Engineer: The starting design is a nanobody against ribonuclease P protein component 4, with each chain numbered sequentially.

Target: MNAIMKYNDQYKVRMIAKERIEKLFRLASECYSRDPVLADRYVELARKIGMKCQVRIPKRFKMYFCKECNSFLVPGANSRIRNRPDGKGKVIITCLKCETIKRYPMNREKIQRKKDFIE

Starting nanobody: QVQLQESGGGLVQAGGSLRLSCAVSGSLSSFYYMGWYRQAPGKQREFVASINSSGSTYYRDSVKGRFTISRDNAKNTVYLQMNSLKPEDTAVYYCNAARRRRRGRRGSDNYWGQGTQVTVSS

Backbone model:
Amino acid sequence: MNAIMKYNDQYKVRMIAKERIEKLFRLASECYSRDPVLADRYVELARKIGMKCQVRIPKRFKMYFCKECNSFLVPGANSRIRNRPDGKGKVIITCLKCETIKRYPMNREKIQRKKDFIE
Amino acid sequence: QVQLQESGGGLVQAGGSLRLSCAVSGSLSSFYYMGWYRQAPGKQREFVASINSSGSTYYRDSVKGRFTISRDNAKNTVYLQMNSLKPEDTAVYYCNAARRRRRGRRGSDNYWGQGTQVTVSS
């Protein structure tokens, strides 16, 4: 009996944590142009929740924060997206606050969905 | 222990110019990010301009072309040159600095100054 109850409680905790993480990324996207420091604090909180509740940050948000400084990243504002001319299908994202560079597989649909999150 | 001290604010007529300074105790080169924010009475604090350690700059749209942020590591000072000032630029201006936490830690430490008043009369 206790194993079934533990599973259901952990599931509920993880679902609540996921909802909070999504709300925090929405809050960051709504305030980043006005207050980038506040936006960065929302990212930091979302990552702390994910670590405590053992919930991964959804993949659709992975390009919208810097793992090194917790900055909320907006393409064209505080991050740069580049295609290498000979870069074997990679997209390069640079955090313009701390200058960390991250490479991602090129996928036009994935890039468009991530841009649409901001819009 | 880090201290930021803004100066250079004051009263100026519309169309005029001011240069704000932010003196940093210790070495400015230890900060990967410096920024200026402002807060008018009854409004939320808002981003104005920033400069990273490579010298790249970013500006709020309403100040692009009028304001210029710069840094002088030898003087441990960050500047905000404000030209073509408008009454809507009236606010308390705050300096912000960020540096990396020690090796093995994520995130950054953020520091703020006490602010300097800028008043633009029409």

How does it sit?

Analyst: Every structure and binding effect here is computed, not measured. The binder's CDR1 and CDR2 meet the target around L96 to E99, while CDR3 reaches target E44, E68 and C98. The binder's framework lies against target R34 to V37.

Engineer: Would it bind better or worse after Y33F in CDR1 and A98M in CDR3?

Analyst: Worse, by prediction. Binder Y33 rests against target K97, while A98 has no steady contact. Removing a hydroxyl and adding bulk leaves no reliable pose, and either could be responsible. The starting design remains the template, our best so far.

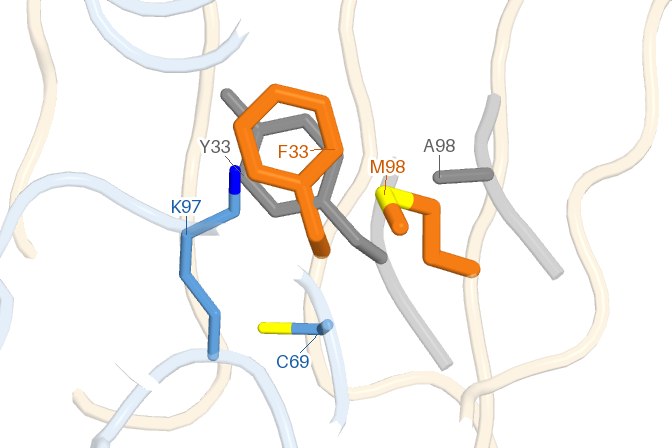
Y33F and A98M near target C69 and K97, with old side chains gray, new ones orange and target residues blue. In every panel, a dashed line is a polar contact in that particular model; the text goes by what most predictions agree on, which may be fewer bonds.

Engineer: Do Y58R in CDR2 and R100E in CDR3 sacrifice binding strength?

Analyst: Yes, predicted strength falls. Binder Y58 lies against target L96, and R100 hydrogen-bonds to the target's C98 backbone. Arginine may suit a greasy neighbor poorly, and glutamate cannot donate that bond. No convincing pose remains.

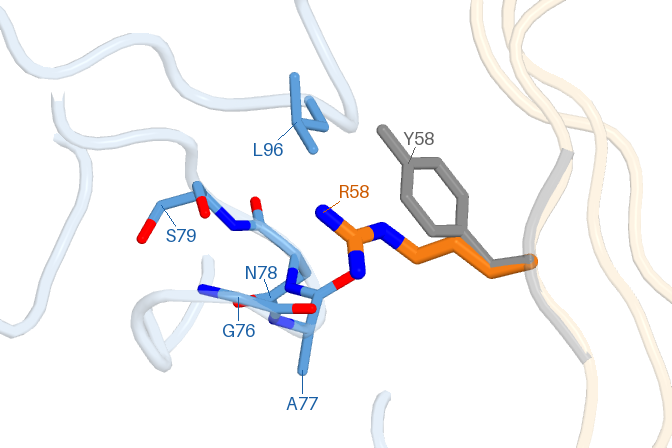
Y58R overlaid on the earlier pose, near target A77, N78 and L96.

Engineer: Tell me plainly whether S54P with Y58F, both in CDR2, helps or harms.

Analyst: It harms predicted binding. Proline lacks the hydroxyl that binder S54 offers target E99, while phenylalanine keeps the ring that meets target L96. Placement becomes uncertain, and the two effects cannot be separated.

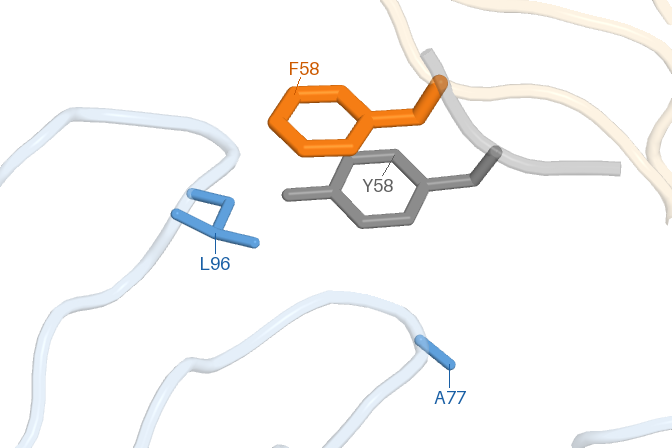
Y58F beside target A77 and L96.

Engineer: What does Y32P in CDR1 do to affinity?

Analyst: It reduces predicted affinity. Binder Y32 covers target C69, K97 and C98, whereas the variant has no dependable pose. Proline probably offers too little surface and may distort the loop.

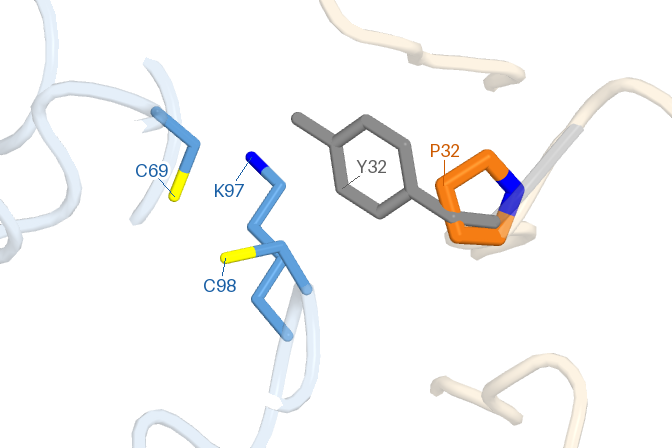
Y32P overlaid on the earlier pose, near target C69, K97 and C98.

Engineer: Does Y58L, with S108A in CDR3, do anything to binding at all?

Analyst: Yes, it greatly strengthens predicted binding, and this becomes the template. Binder L58 sits against target N78, where tyrosine met L96. Binder residue 108 only grazes target C69, before and after. Leucine may fit more comfortably, but neither substitution is tested alone.

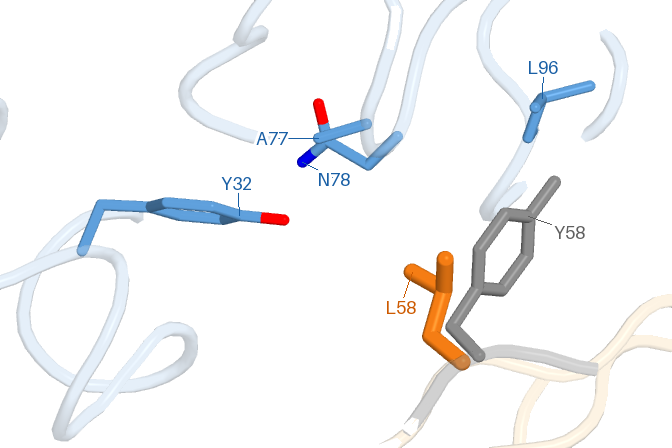
Y58L among the target's Y32, A77, N78 and L96.

Engineer: Would the new template bind better or worse after Y33R?

Analyst: Far worse, the prediction says. The binder's tyrosine leans on target K97, and with arginine no clear pose emerges. Repulsion between positive charges is a plausible cause.

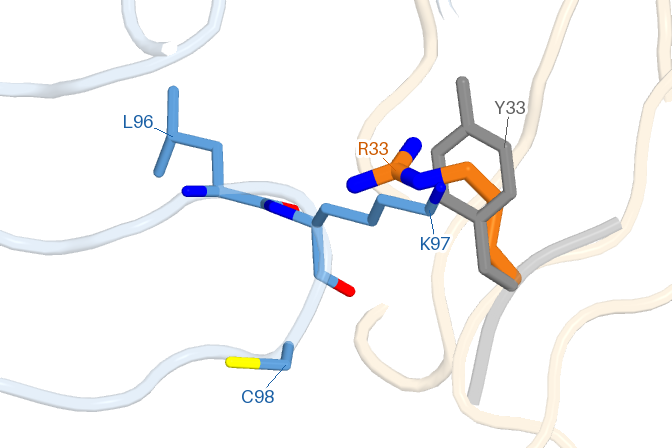
Y33R overlaid on the earlier pose, near target L96, K97 and C98.

Engineer: Do Y33I and L58I sacrifice strength?

Analyst: Yes, a great deal of predicted strength. The binder shifts: I33 touches target C98 as well as K97, and residue 58 leaves target N78 for C98 and E99. Isoleucine branches close to the backbone, which may fit poorly at either position.

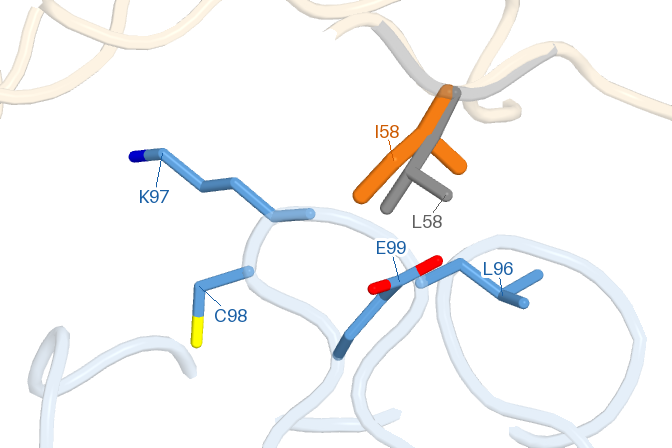
L58I near target L96 to E99, with the old binder overlaid on the new pose.

Engineer: Does G107L in CDR3 help or harm?

Analyst: It harms predicted binding badly. Binder G107 forms a backbone-to-backbone hydrogen bond with target E68, and leucine leaves the placement unresolved. That close approach may need glycine's small size or flexibility.

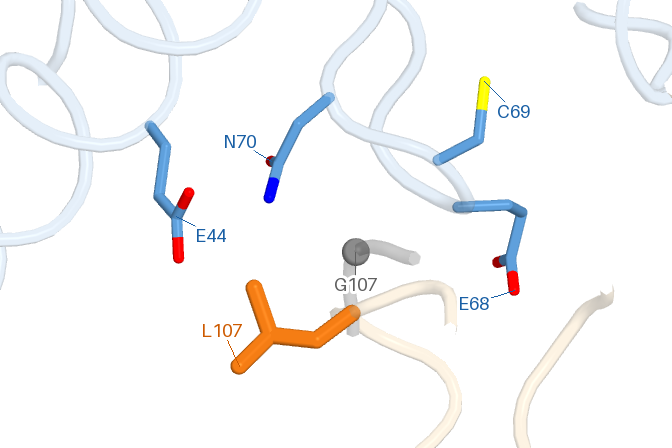
G107L near target E44, E68, C69 and N70.

Engineer: What does Y33R combined with S54Y do to affinity?

Analyst: Expected affinity drops steeply, with no trustworthy pose. The binder again puts arginine by target K97, and now swaps the small serine bonded to target E99 for a bulky ring. Y33R is very damaging alone, so this says little about S54Y.

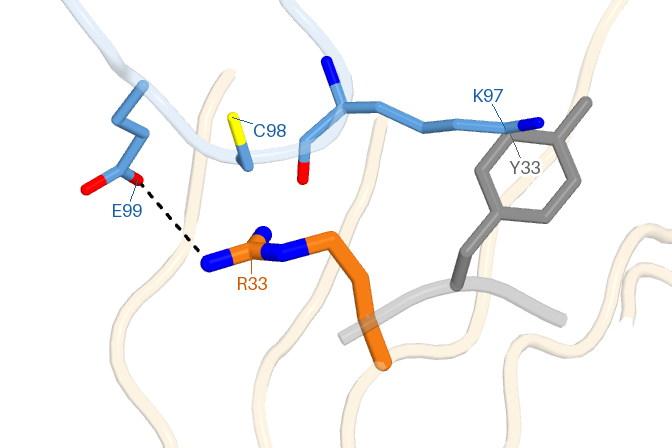
Y33R near target K97, C98 and E99.

Engineer: Does Y32P with G107M do anything to binding?

Analyst: Yes, it sharply weakens modelled binding, and no firm arrangement is found. The binder gives up both the ring on target K97 and C98 and the glycine bonded to target E68. Both could hurt, judging by the earlier single substitutions.

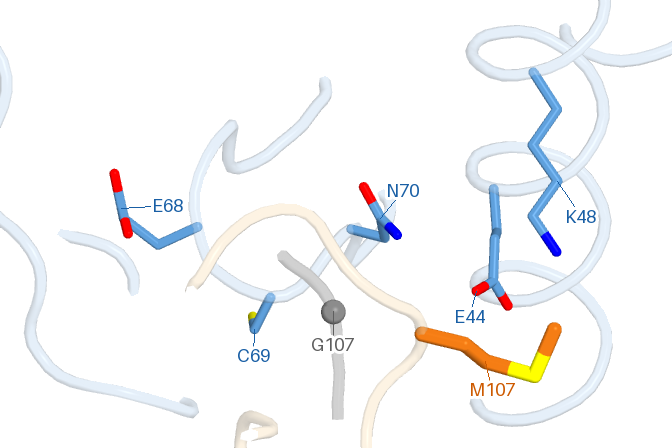
G107M overlaid on the earlier pose, near target E44, E68, C69 and N70.

Engineer: Is binding better or worse after R105F in CDR3?

Analyst: Better, as computed, so this becomes the template. Binder R105 has no lasting contact, but phenylalanine settles against target E44, R47, K48 and M51. Methionine and the long stems of those charged side chains probably give the ring a nonpolar bed. Binder R106 also leaves the like-charged target R47, packs and forms a salt bridge with target E68, and makes a backbone hydrogen bond to target N70.

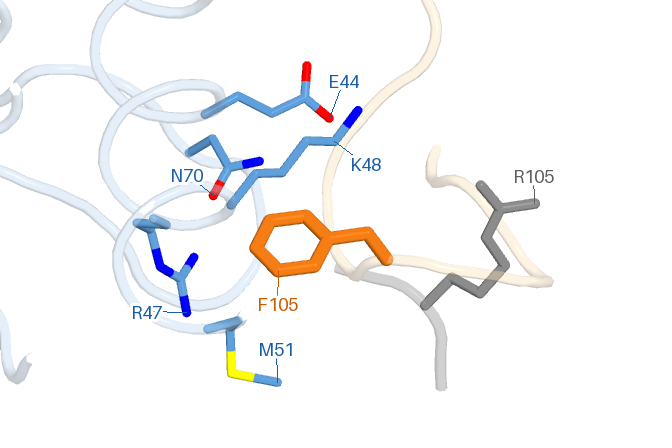
R105F against target E44, R47, K48 and M51, with the old binder overlaid on the new pose.

Engineer: Do N52E in CDR2 and R106S in CDR3 sacrifice strength?

Analyst: Yes, the predicted loss is large, and the pose becomes unreliable. Serine cannot keep binder R106's salt bridge with target E68. Glutamate replaces binder N52's bond to the target's L96 backbone with a negative charge near target E99. Either might explain it.

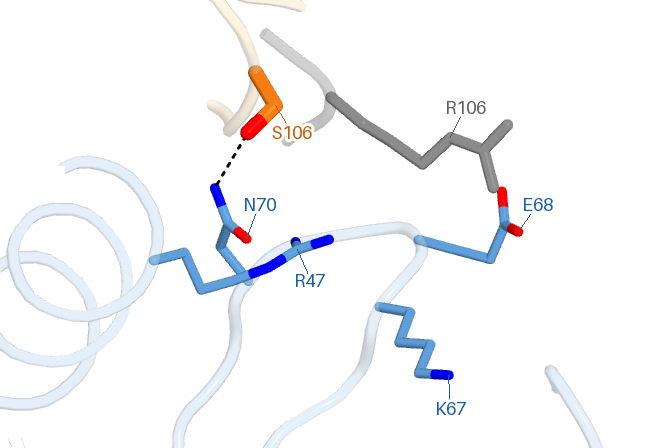
R106S near target R47, K67, E68 and N70.

Engineer: Plainly, does Y32F with G107N help or harm?

Analyst: It harms predicted binding severely, leaving no credible pose. Binder residue 32 keeps the ring that covers target C69, K97 and C98 but loses its hydroxyl. In this template G107 only brushes target E68, C69 and N70, yet asparagine could still strain the loop. The cause isn't isolated.

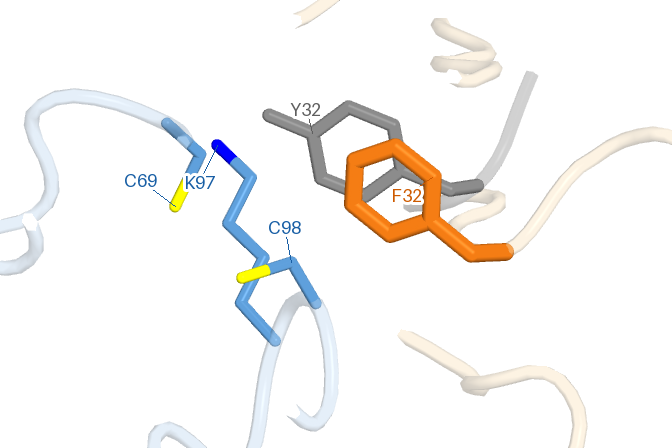
Y32F beside target C69, K97 and C98.

Engineer: What do Y32W and Y33D do to affinity?

Analyst: They raise predicted affinity, giving a new template. Binder W32 covers the same target C69, K97 and C98 with a broader ring. Binder D33 still contacts target K97, where negative charge may be welcome, although no salt bridge appears. Binder N52 also gains a hydrogen bond to target E99. The credit belongs to the pair.

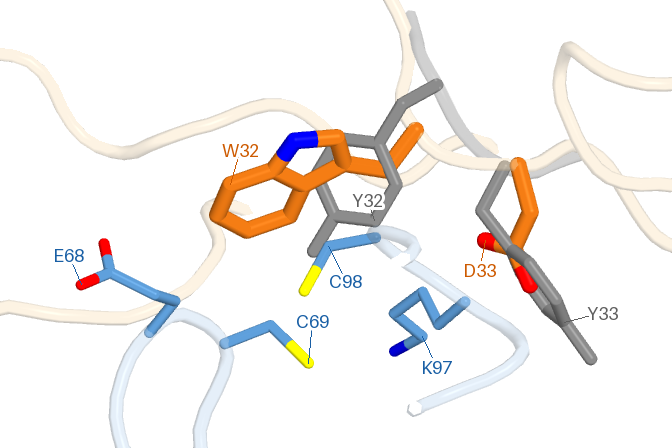
Y32W and Y33D near target E68, C69, K97 and C98.

Engineer: Does W32Y with N52T change binding at all?

Analyst: Yes, it weakens predicted binding. Binder Y32 keeps tryptophan's partners, but T52 rests on target K97 without asparagine's bonds to L96 and E99. Binder R45 loses a backbone hydrogen bond to target R34, and R100 loses a salt bridge with target E68. These losses, perhaps with the smaller ring, seem to outweigh binder D33's new salt bridge to target K97 and L58's new contact with target A77.

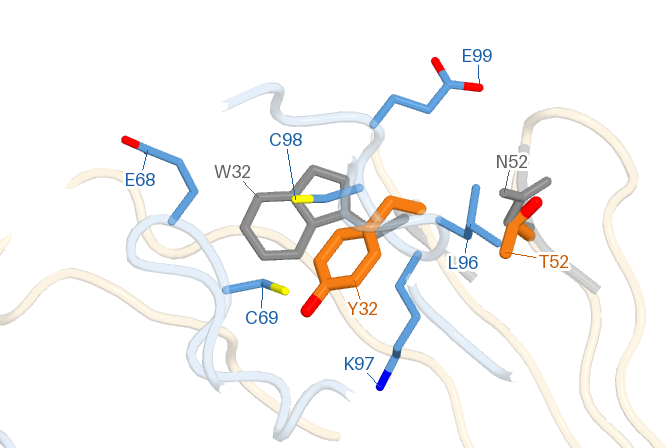
W32Y and N52T near target C69 and L96 to E99.

Engineer: Which design is best overall?

Analyst: The one carrying Y32W, Y33D, Y58L, R105F and S108A. It has a confident pose and is predicted to bind far better than the start.

Final nanobody: QVQLQESGGGLVQAGGSLRLSCAVSGSLSSFWDMGWYRQAPGKQREFVASINSSGSTLYRDSVKGRFTISRDNAKNTVYLQMNSLKPEDTAVYYCNAARRRRRGFRGADNYWGQGTQVTVSS

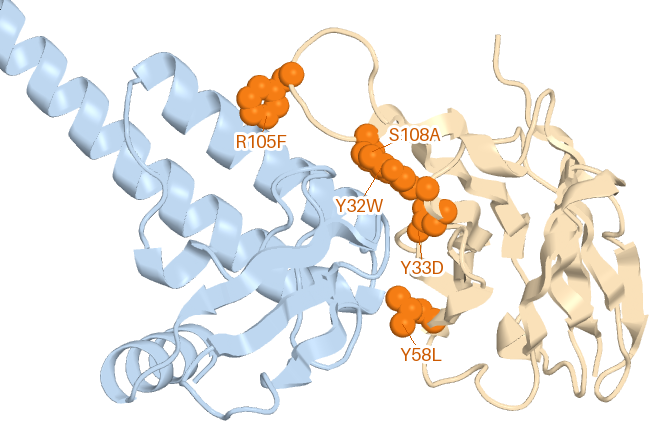
The final complex, with the target pale blue, the binder pale orange and side chains that differ from the start as orange spheres.

Engineer: What does this target want from a binder?

Analyst: The predictions favor a large aromatic at binder position 32 over target C69, K97 and C98, and phenylalanine at 105 on the helical patch around target M51. They favor aspartate at 33 alongside W32, and leucine at 58 alongside A108.

Keep the binder's N52 and S54 for hydrogen bonding to target E99, R100 and R106 for target E68, R101 for target E44, and glycine at 107. Binder Y37, Q44, R45, F47 and W112 hold target R34 to V37, though no trial varies them. The clearest things to avoid in the binder are proline at 32, arginine at 33 beside the target's lysine, and bulk at 107.